# Tuning a helical minibinder against a NarL/FixJ response regulator

The target surface covered by this binder combines hydrophobic side chains on helices with neighbouring loops and a scattering of charged groups. It belongs to a Dyadobacter DNA-binding response regulator of the NarL/FixJ family, a protein with REC and HTH domains.

Target sequence: MKILVIDGHPLMRSAIKREVKDHKPQARVTLAGQLEEAMNVIENQSFDMTIIEIGIPGGSMHTIREMRMTGRAGKILVYSSMSEATYALPAVSSGAHGFLSKDGTGDELRIAIDMVLESKTYFSKTIQESLLSRVIANVDASDHNPLQTLTPRERLVVHLLLQGNKIRAIAEMLDLKESTVSTFKANVFKKLQVGNLVALSEKMEMLR

The binder has 70 residues and meets this surface with two helices.

Starting design: SSYDANDTPEQIRRKEIRRDIDHIKTWIPLLQTILNGLYAQGDYGFKARKVREAIADLRRRLRALEALLQ

Modelled complex:
Amino acid sequence: MKILVIDGHPLMRSAIKREVKDHKPQARVTLAGQLEEAMNVIENQSFDMTIIEIGIPGGSMHTIREMRMTGRAGKILVYSSMSEATYALPAVSSGAHGFLSKDGTGDELRIAIDMVLESKTYFSKTIQESLLSRVIANVDASDHNPLQTLTPRERLVVHLLLQGNKIRAIAEMLDLKESTVSTFKANVFKKLQVGNLVALSEKMEMLR
Amino acid sequence: SSYDANDTPEQIRRKEIRRDIDHIKTWIPLLQTILNGLYAQGDYGFKARKVREAIADLRRRLRALEALLQ
């Protein structure tokens, strides 16, 4: 059994390797501290499983799609300090087989590894309950990406904000009052749980 | 999805179909995991039925979409 671990923090890589070896003594664990290194490793050998911190520099939902396209990363478990509420369902929609928060315990990592290797999908109970509630209410499951909670007007305001336009300019472009544009910005910030334009830009990039 | 300016109407339609297939293929395993969790809790009632119906509907849509690409 071959397992790839991708994490930018040396102590975390070592801790994950130790936990994997304690749980699966026959596993051969490869470590990668940078995304480019990890992709080079995948080009040259196949893995049964990849455990990745998606917050690694250069990491995004596109990274997951890219690893899946190789056919060599095996089952993909995202093990991350990034927001589960924001990123768990988008990660699986991009081809991950599970999402585990680093805020949990080491026992949860062992459970997630076993479930994913058994061709199951690992989610926390909180995320499973959220998806179940959507199904019971007949809500379209395609709304798993938070960007899809934005109205068409809110999406346009985000686009213009990230181009560097100030609220006054956006109001003139859209034939709206400045107070109305400020409300759209506030709604976007609340919906995406960001506090500034830098955070907004970073979240938009991660969810690509 | 993004469209290439040179795409024909048929190329656009096929890209949309593939996107819908990929979407469905992502969600079926997720719903199966939830259903298995309900069964493990002994819940075979209304919630399990709604999840089974959602999975069955997605599988029917998947087969129909795949047939359009053949």

All structures and effects described here are predicted, and none rests on a measurement. Each variant is made from, and compared with, the best design so far, called the reference. Mutations are always in the binder, and target residues are identified as such.

## 1. K50F

What follows when K50F puts an aromatic ring on helix 2?

Prediction: The variant is a far poorer predicted binder. K50 lies against target I136 and hydrogen-bonds to target N138. Lysine offers both a hydrocarbon stem and a polar tip, whereas phenylalanine cannot make that bond. This may explain the loss, though the variant cannot be placed reliably on the target. The start remains the reference.

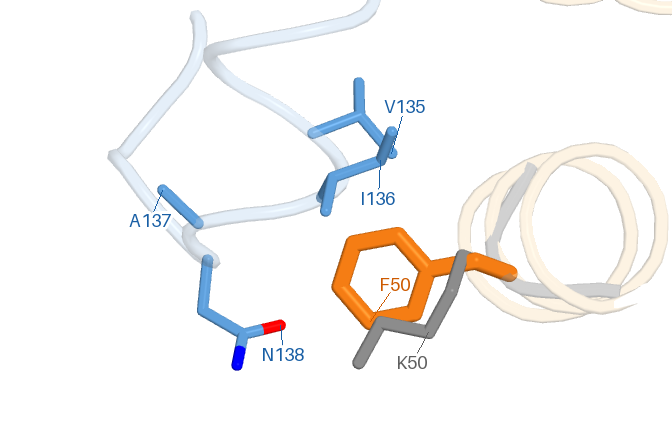
K50F overlaid on the earlier pose near target I136 and N138, with the old side chain gray, the new one orange and target residues blue. Dashes in these pictures mark polar contacts in a single prediction; the discussion ignores those that don't recur across predictions.

## 2. I34S

How does a small polar residue fare on helix 1 in I34S?

Prediction: I34S is expected to reduce affinity and is dropped. I34 nestles among target Q128, L131 and L132. The variant's binding geometry is uncertain, but serine is probably too short and polar to cover these leucines.

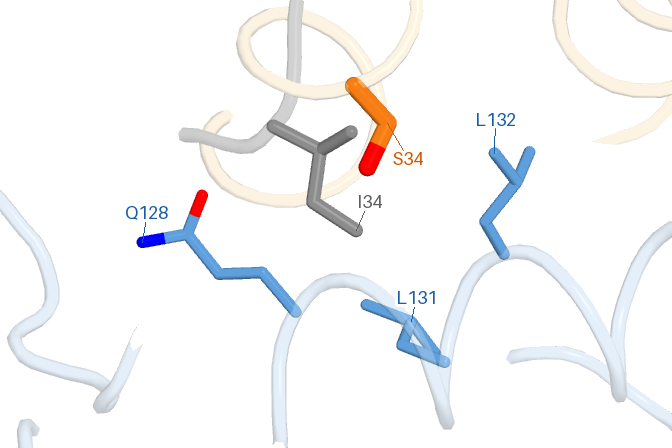
I34S beside target Q128, L131 and L132.

## 3. L30K

What does L30K do by bringing a charge to helix 1?

Prediction: The variant is predicted to bind far worse and is set aside. L30 contacts target T121, F123 and L131, a largely nonpolar patch. No dependable pose emerges with lysine, plausibly because burying its charge there would cost favorable interactions with water.

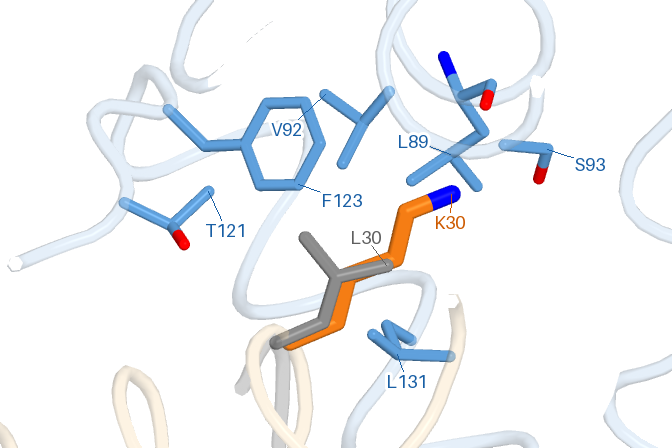
L30K overlaid on the earlier pose near target T121, F123 and L131.

## 4. P29Q

P29Q exchanges a proline in helix 1 for glutamine. What is the effect?

Prediction: This is a far better predicted binder, and it becomes the reference. P29 only grazes target T121, while Q29 rests against target K120. Elsewhere, R19 reaches target M69, and D22 gains a salt bridge to target R68 and a hydrogen bond to target H97. H23 loses contact with target S142, and L30 with target T121. Proline lacks the backbone NH used in helical hydrogen bonding, so its removal may let the helix settle more favorably along the target.

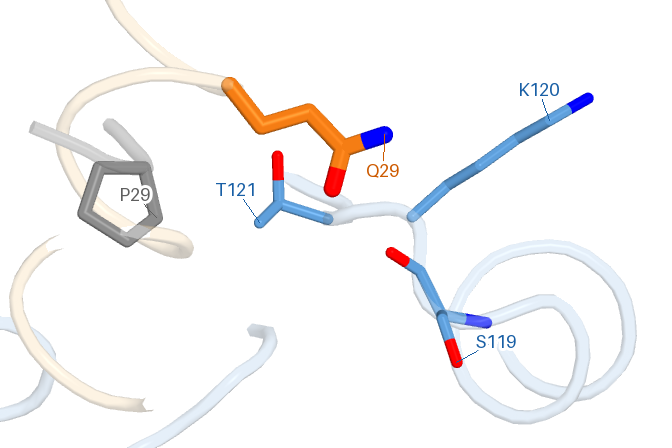
P29Q beside target S119, K120 and T121.

## 5. Y3F and Q29I

What happens when Y3F, in the N-terminal loop, is combined with Q29I?

Prediction: Expected affinity is about the same, so neither mutation is kept. Residue 3 moves from target M69 to target T70 and R72, and residue 29 from target K120 to target T121. H23 loses a hydrogen bond to the backbone of target S93. The apparent tolerance of isoleucine suggests that removing proline matters more than adding glutamine.

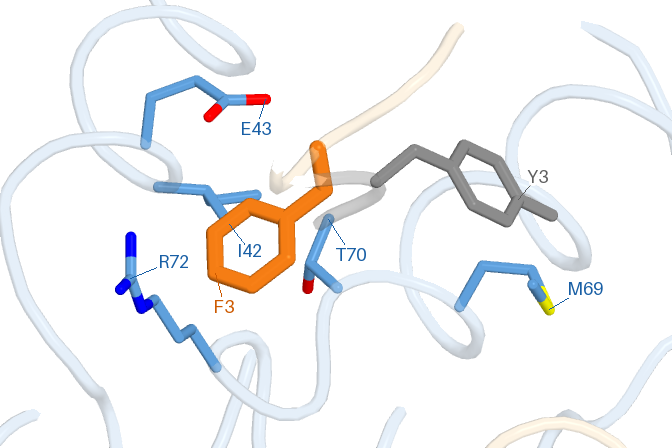
Y3F near target M69, T70 and R72, with the old binder overlaid on the new pose.

## 6. S1H

Does S1H, at the tip of the chain, alter predicted binding?

Prediction: The variant performs much like the reference in silico and is not adopted. S1 merely brushes target E43, and histidine finds no lasting partner, so this position seems to contribute little.

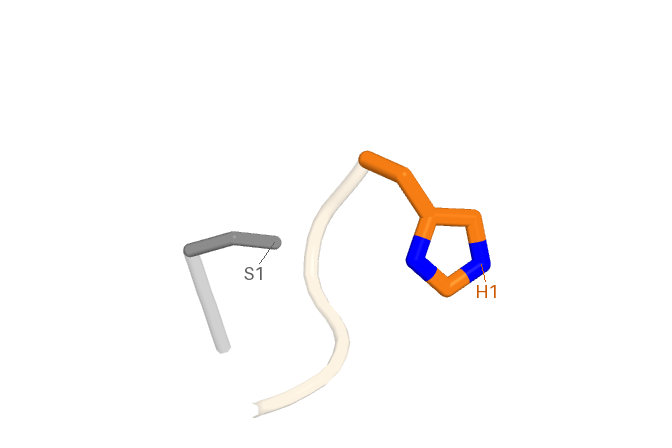
S1H with the old binder overlaid on the new pose and no target residue near enough to draw.

## 7. Y3F

What does Y3F do on its own?

Prediction: Computed binding is essentially unchanged, and Y3 stays. Either ring lies against target M69, which suggests that the tyrosine hydroxyl is dispensable.

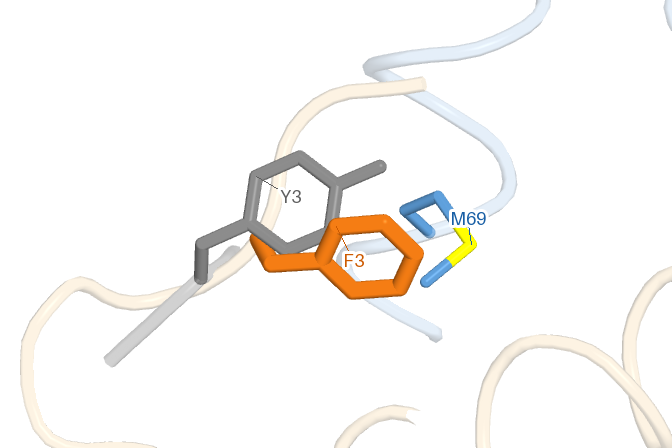
Y3F near target M69, with the old binder overlaid on the new pose.

## 8. E16D and L38R

How do E16D and L38R, both on helix 1, fare together?

Prediction: The pair underperforms in silico and is discarded. E16 skims target M69, while the shorter aspartate has no stable contact. R38 keeps the leucine's contact with target L132 and adds a salt bridge to target E129, but I34 separates from target L132. The ion pair may not repay the disturbed hydrophobic packing, although neither mutation is tested alone.

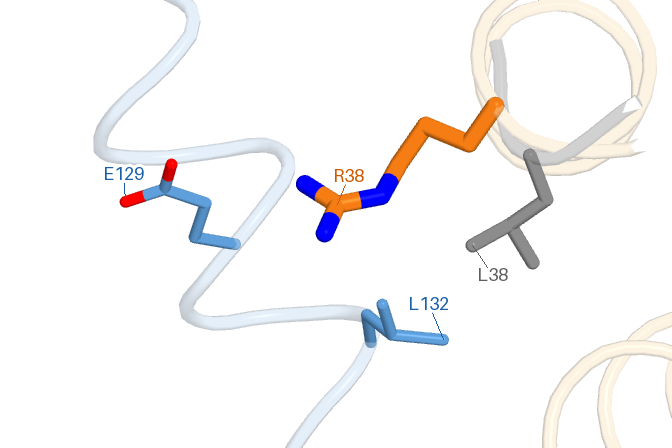
L38R beside target E129 and L132.

## 9. I34M

I34M keeps the side chain nonpolar but changes its shape. What results?

Prediction: The variant is predicted to bind worse, so I34 stays. Methionine still meets target L131 and L132 but no longer target Q128. L30 regains target T121, while D22 loses its hydrogen bond to target H97. Taken with I34S, this suggests that the site prefers isoleucine's compact, branched bulk.

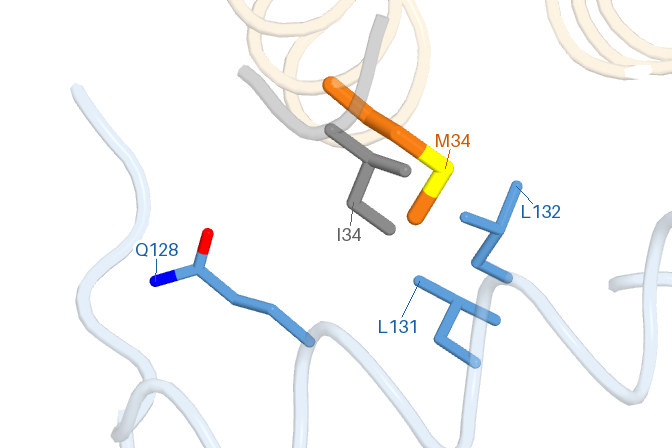
I34M beside target Q128, L131 and L132.

## 10. R19V and W27Y

What comes of placing two smaller side chains on helix 1 with R19V and W27Y?

Prediction: The pair is expected to enhance affinity, and both mutations enter the reference. V19 keeps the contact with target M69 and adds target R68. Y27 retains target V92, L131, A141 and H144, gives up tryptophan's packing against target L89, S93 and S142, and hydrogen-bonds to target H144.

Nearby, D20 forms a salt bridge with target R65, E16 settles against target M69, and H23 meets target G95 while losing its bond to the backbone of target S93. Removing a positive charge near the target's arginines could help, as could the tyrosine hydroxyl, but the credit cannot be divided.

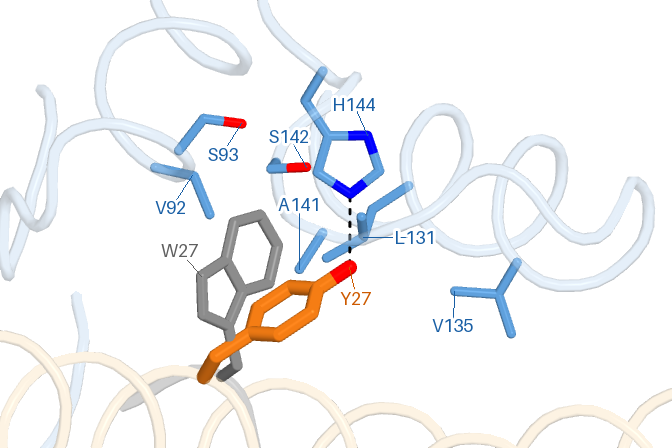
W27Y among target V92, L131, A141 and H144.

## 11. D20L and L38R

D20L removes a charge from helix 1 and L38R adds one. What is the net effect?

Prediction: The result is a far poorer predicted binder, and the reference stands. L20 has no persistent contact to replace the salt bridge with target R65. R38 pairs with target E129 but leaves target L132, and the backbone of S1 gains a hydrogen bond to target E43. Both losses may contribute, and again a bridge to target E129 does not appear to compensate.

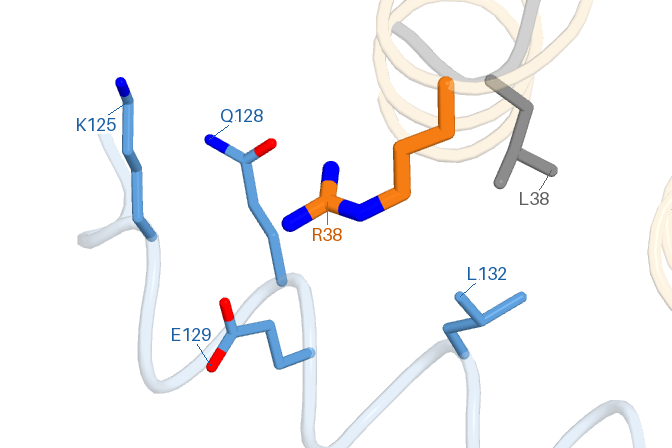
L38R beside target K125, Q128, E129 and L132.

## 12. S2M

How does the N-terminal loop respond to the longer side chain of S2M?

Prediction: The variant is predicted to bind about as well as the reference and is not kept. Methionine touches target M69 just as serine does, finding no further partner.

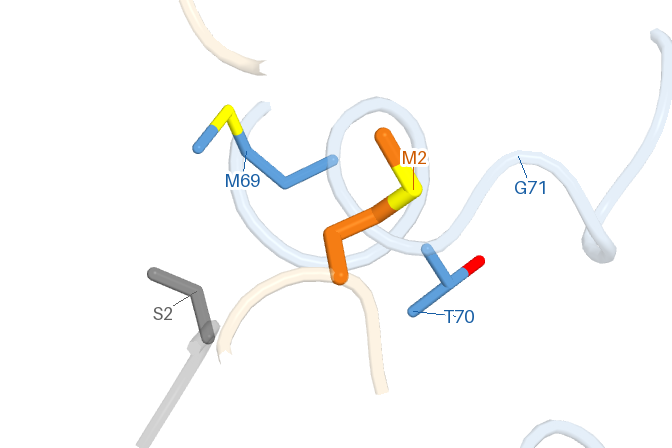
S2M near target M69, T70 and G71, with the old binder overlaid on the new pose.

## 13. K47I

What happens when K47I makes helix 2 more hydrophobic?

Prediction: K47I is expected to reduce affinity sharply and is rejected. Isoleucine keeps lysine's contact with target I136 and adds target L132, but L38 loses target L132 and F46 loses target I136. Farther away, K15, Y27 and Q29 gain contacts while H23 leaves target G95. The branched side chain may displace its neighbours, making its own contact at their expense.

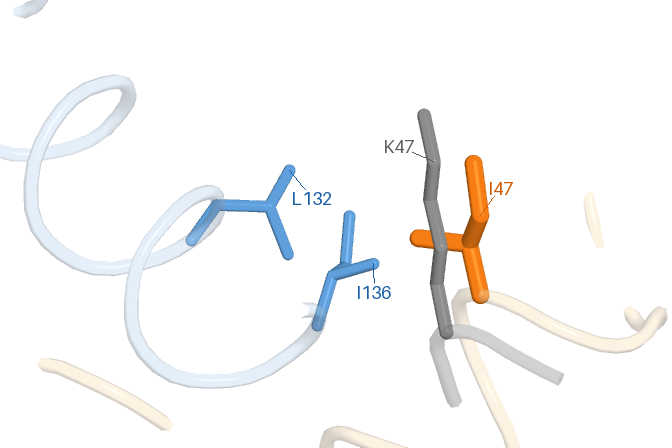
K47I beside target L132 and I136.

## 14. Y27F

What is the effect of deleting a hydroxyl with Y27F?

Prediction: The two designs are comparable in silico, so Y27 remains. Phenylalanine loses the hydrogen bond to target H144 but keeps the ring's packing partners and adds target S93 and S142. H23 shifts from target G95 to target S142, and Q29 bonds to the backbone of target T121. The hydroxyl thus seems unnecessary, or these adjustments offset its loss.

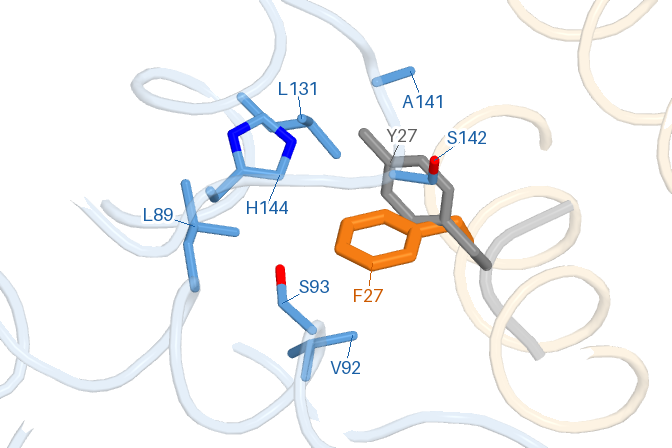
Y27F among target V92, S93, L131, A141, S142 and H144.

## 15. S2T

Does the extra methyl group of S2T matter?

Prediction: Modelled affinity stays about level, and S2 is retained. In place of serine's packing against target M69, threonine hydrogen-bonds to the backbone of target M69 and T70, and both T2 and Y3 touch target T70. Such bonds from a terminal loop may do little more than replace bonds to water.

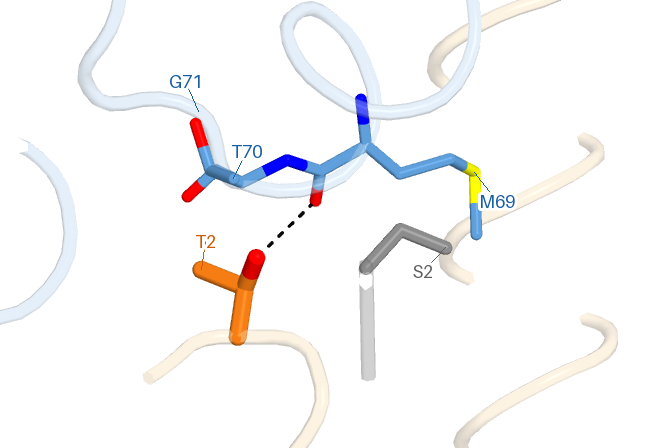
S2T near target M69, T70 and G71, with the old binder overlaid on the new pose.

## 16. L38F

How does a larger hydrophobic side chain fare in L38F?

Prediction: It underperforms in silico, leaving L38 in place. Both side chains contact target L132, but with phenylalanine I34 loses its hold on that residue, while Q29 gains target K120. The ring may crowd a patch that leucine and I34 can share.

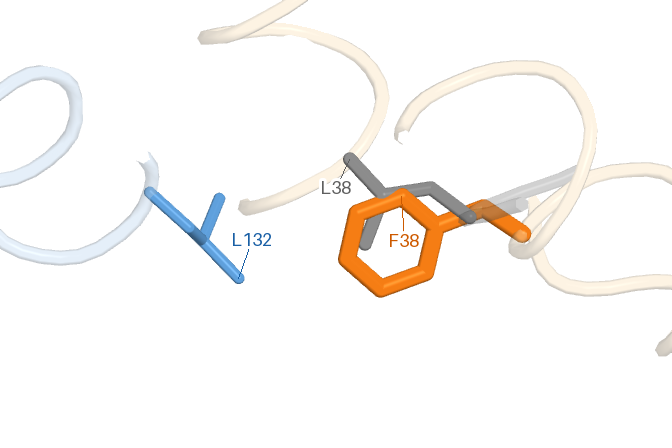
L38F beside target L132.

## 17. H23V

What follows when H23V puts a small branched residue in the middle of helix 1?

Prediction: The variant is predicted to bind better and becomes the reference. H23 hydrogen-bonds to the backbone of target V92 and touches target S93 and G95, whereas valine keeps only target S93. However, K15 now reaches target M69, V19 target R65, and T26 target V92. A smaller residue may let the surrounding helix sit closer.

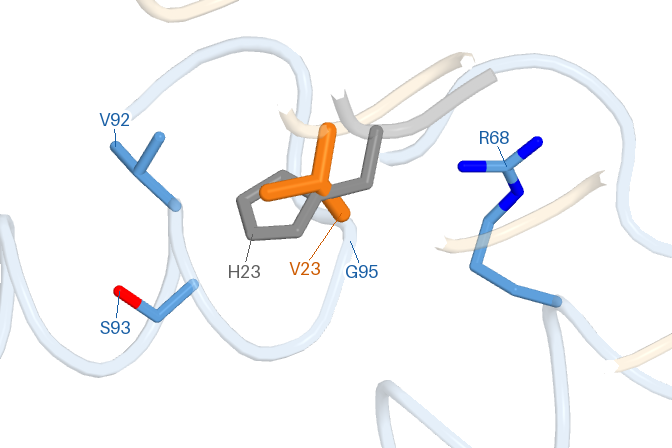
H23V near target R68, V92, S93 and G95.

## 18. T26Y

What does T26Y do by adding a ring one helical turn along?

Prediction: The variant is a poorer predicted binder and is not carried forward. T26 contacts target V92 and T121. Tyrosine adds target H97 and F123, with a hydrogen bond to the backbone of target H97, and Y27 and R61 also gain contacts. Yet V19 loses target M69, D22 its packing against target R68, and Q29 its bond to the backbone of target T121. The bulky ring may lever the helix away from these partners.

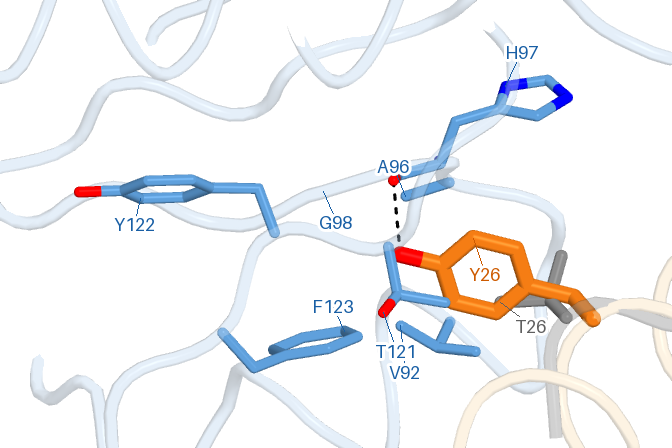
T26Y near target V92, H97, T121 and F123.

## The best design and what the target wants

Variant 17 is the best overall. It carries R19V, H23V, W27Y and P29Q and is predicted to bind far better than the start, with a confidently modelled interface.

Final design: SSYDANDTPEQIRRKEIRVDIDVIKTYIQLLQTILNGLYAQGDYGFKARKVREAIADLRRRLRALEALLQ

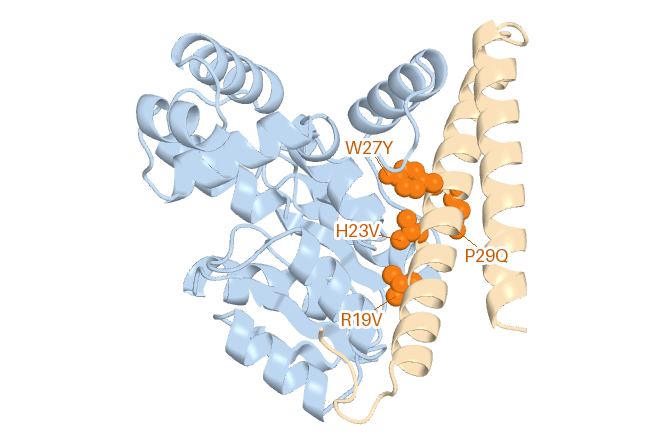
The final complex, with the target pale blue, the binder pale orange and side chains that differ from the start as orange spheres.

The predictions favor a hydrophobic face on helix 1: L30 against target F123 and L131, L31 against target L131, and I34 and L38 sharing target L132. Tyrosine or phenylalanine suits position 27, among target V92, L131, A141 and H144. Small side chains are preferred at 23 and 26, and position 29 appears to accept glutamine or isoleucine in place of proline.

Beside this face, the favored design meets target R65 and R68 with neutral V19 and acidic D20 and D22. On helix 2, F46, K47 and K50 cover target I136, K50 bonds to target N138, and R61 pairs with target D140. The mutations tried at positions 1 to 3 make little predicted difference.

The predictions argue against lysine at 30, serine or methionine at 34, phenylalanine and probably arginine at 38, and the hydrophobic replacements tried for K47 and K50. They favor side chains that leave their neighbours well seated over those that gain contacts by disturbing them.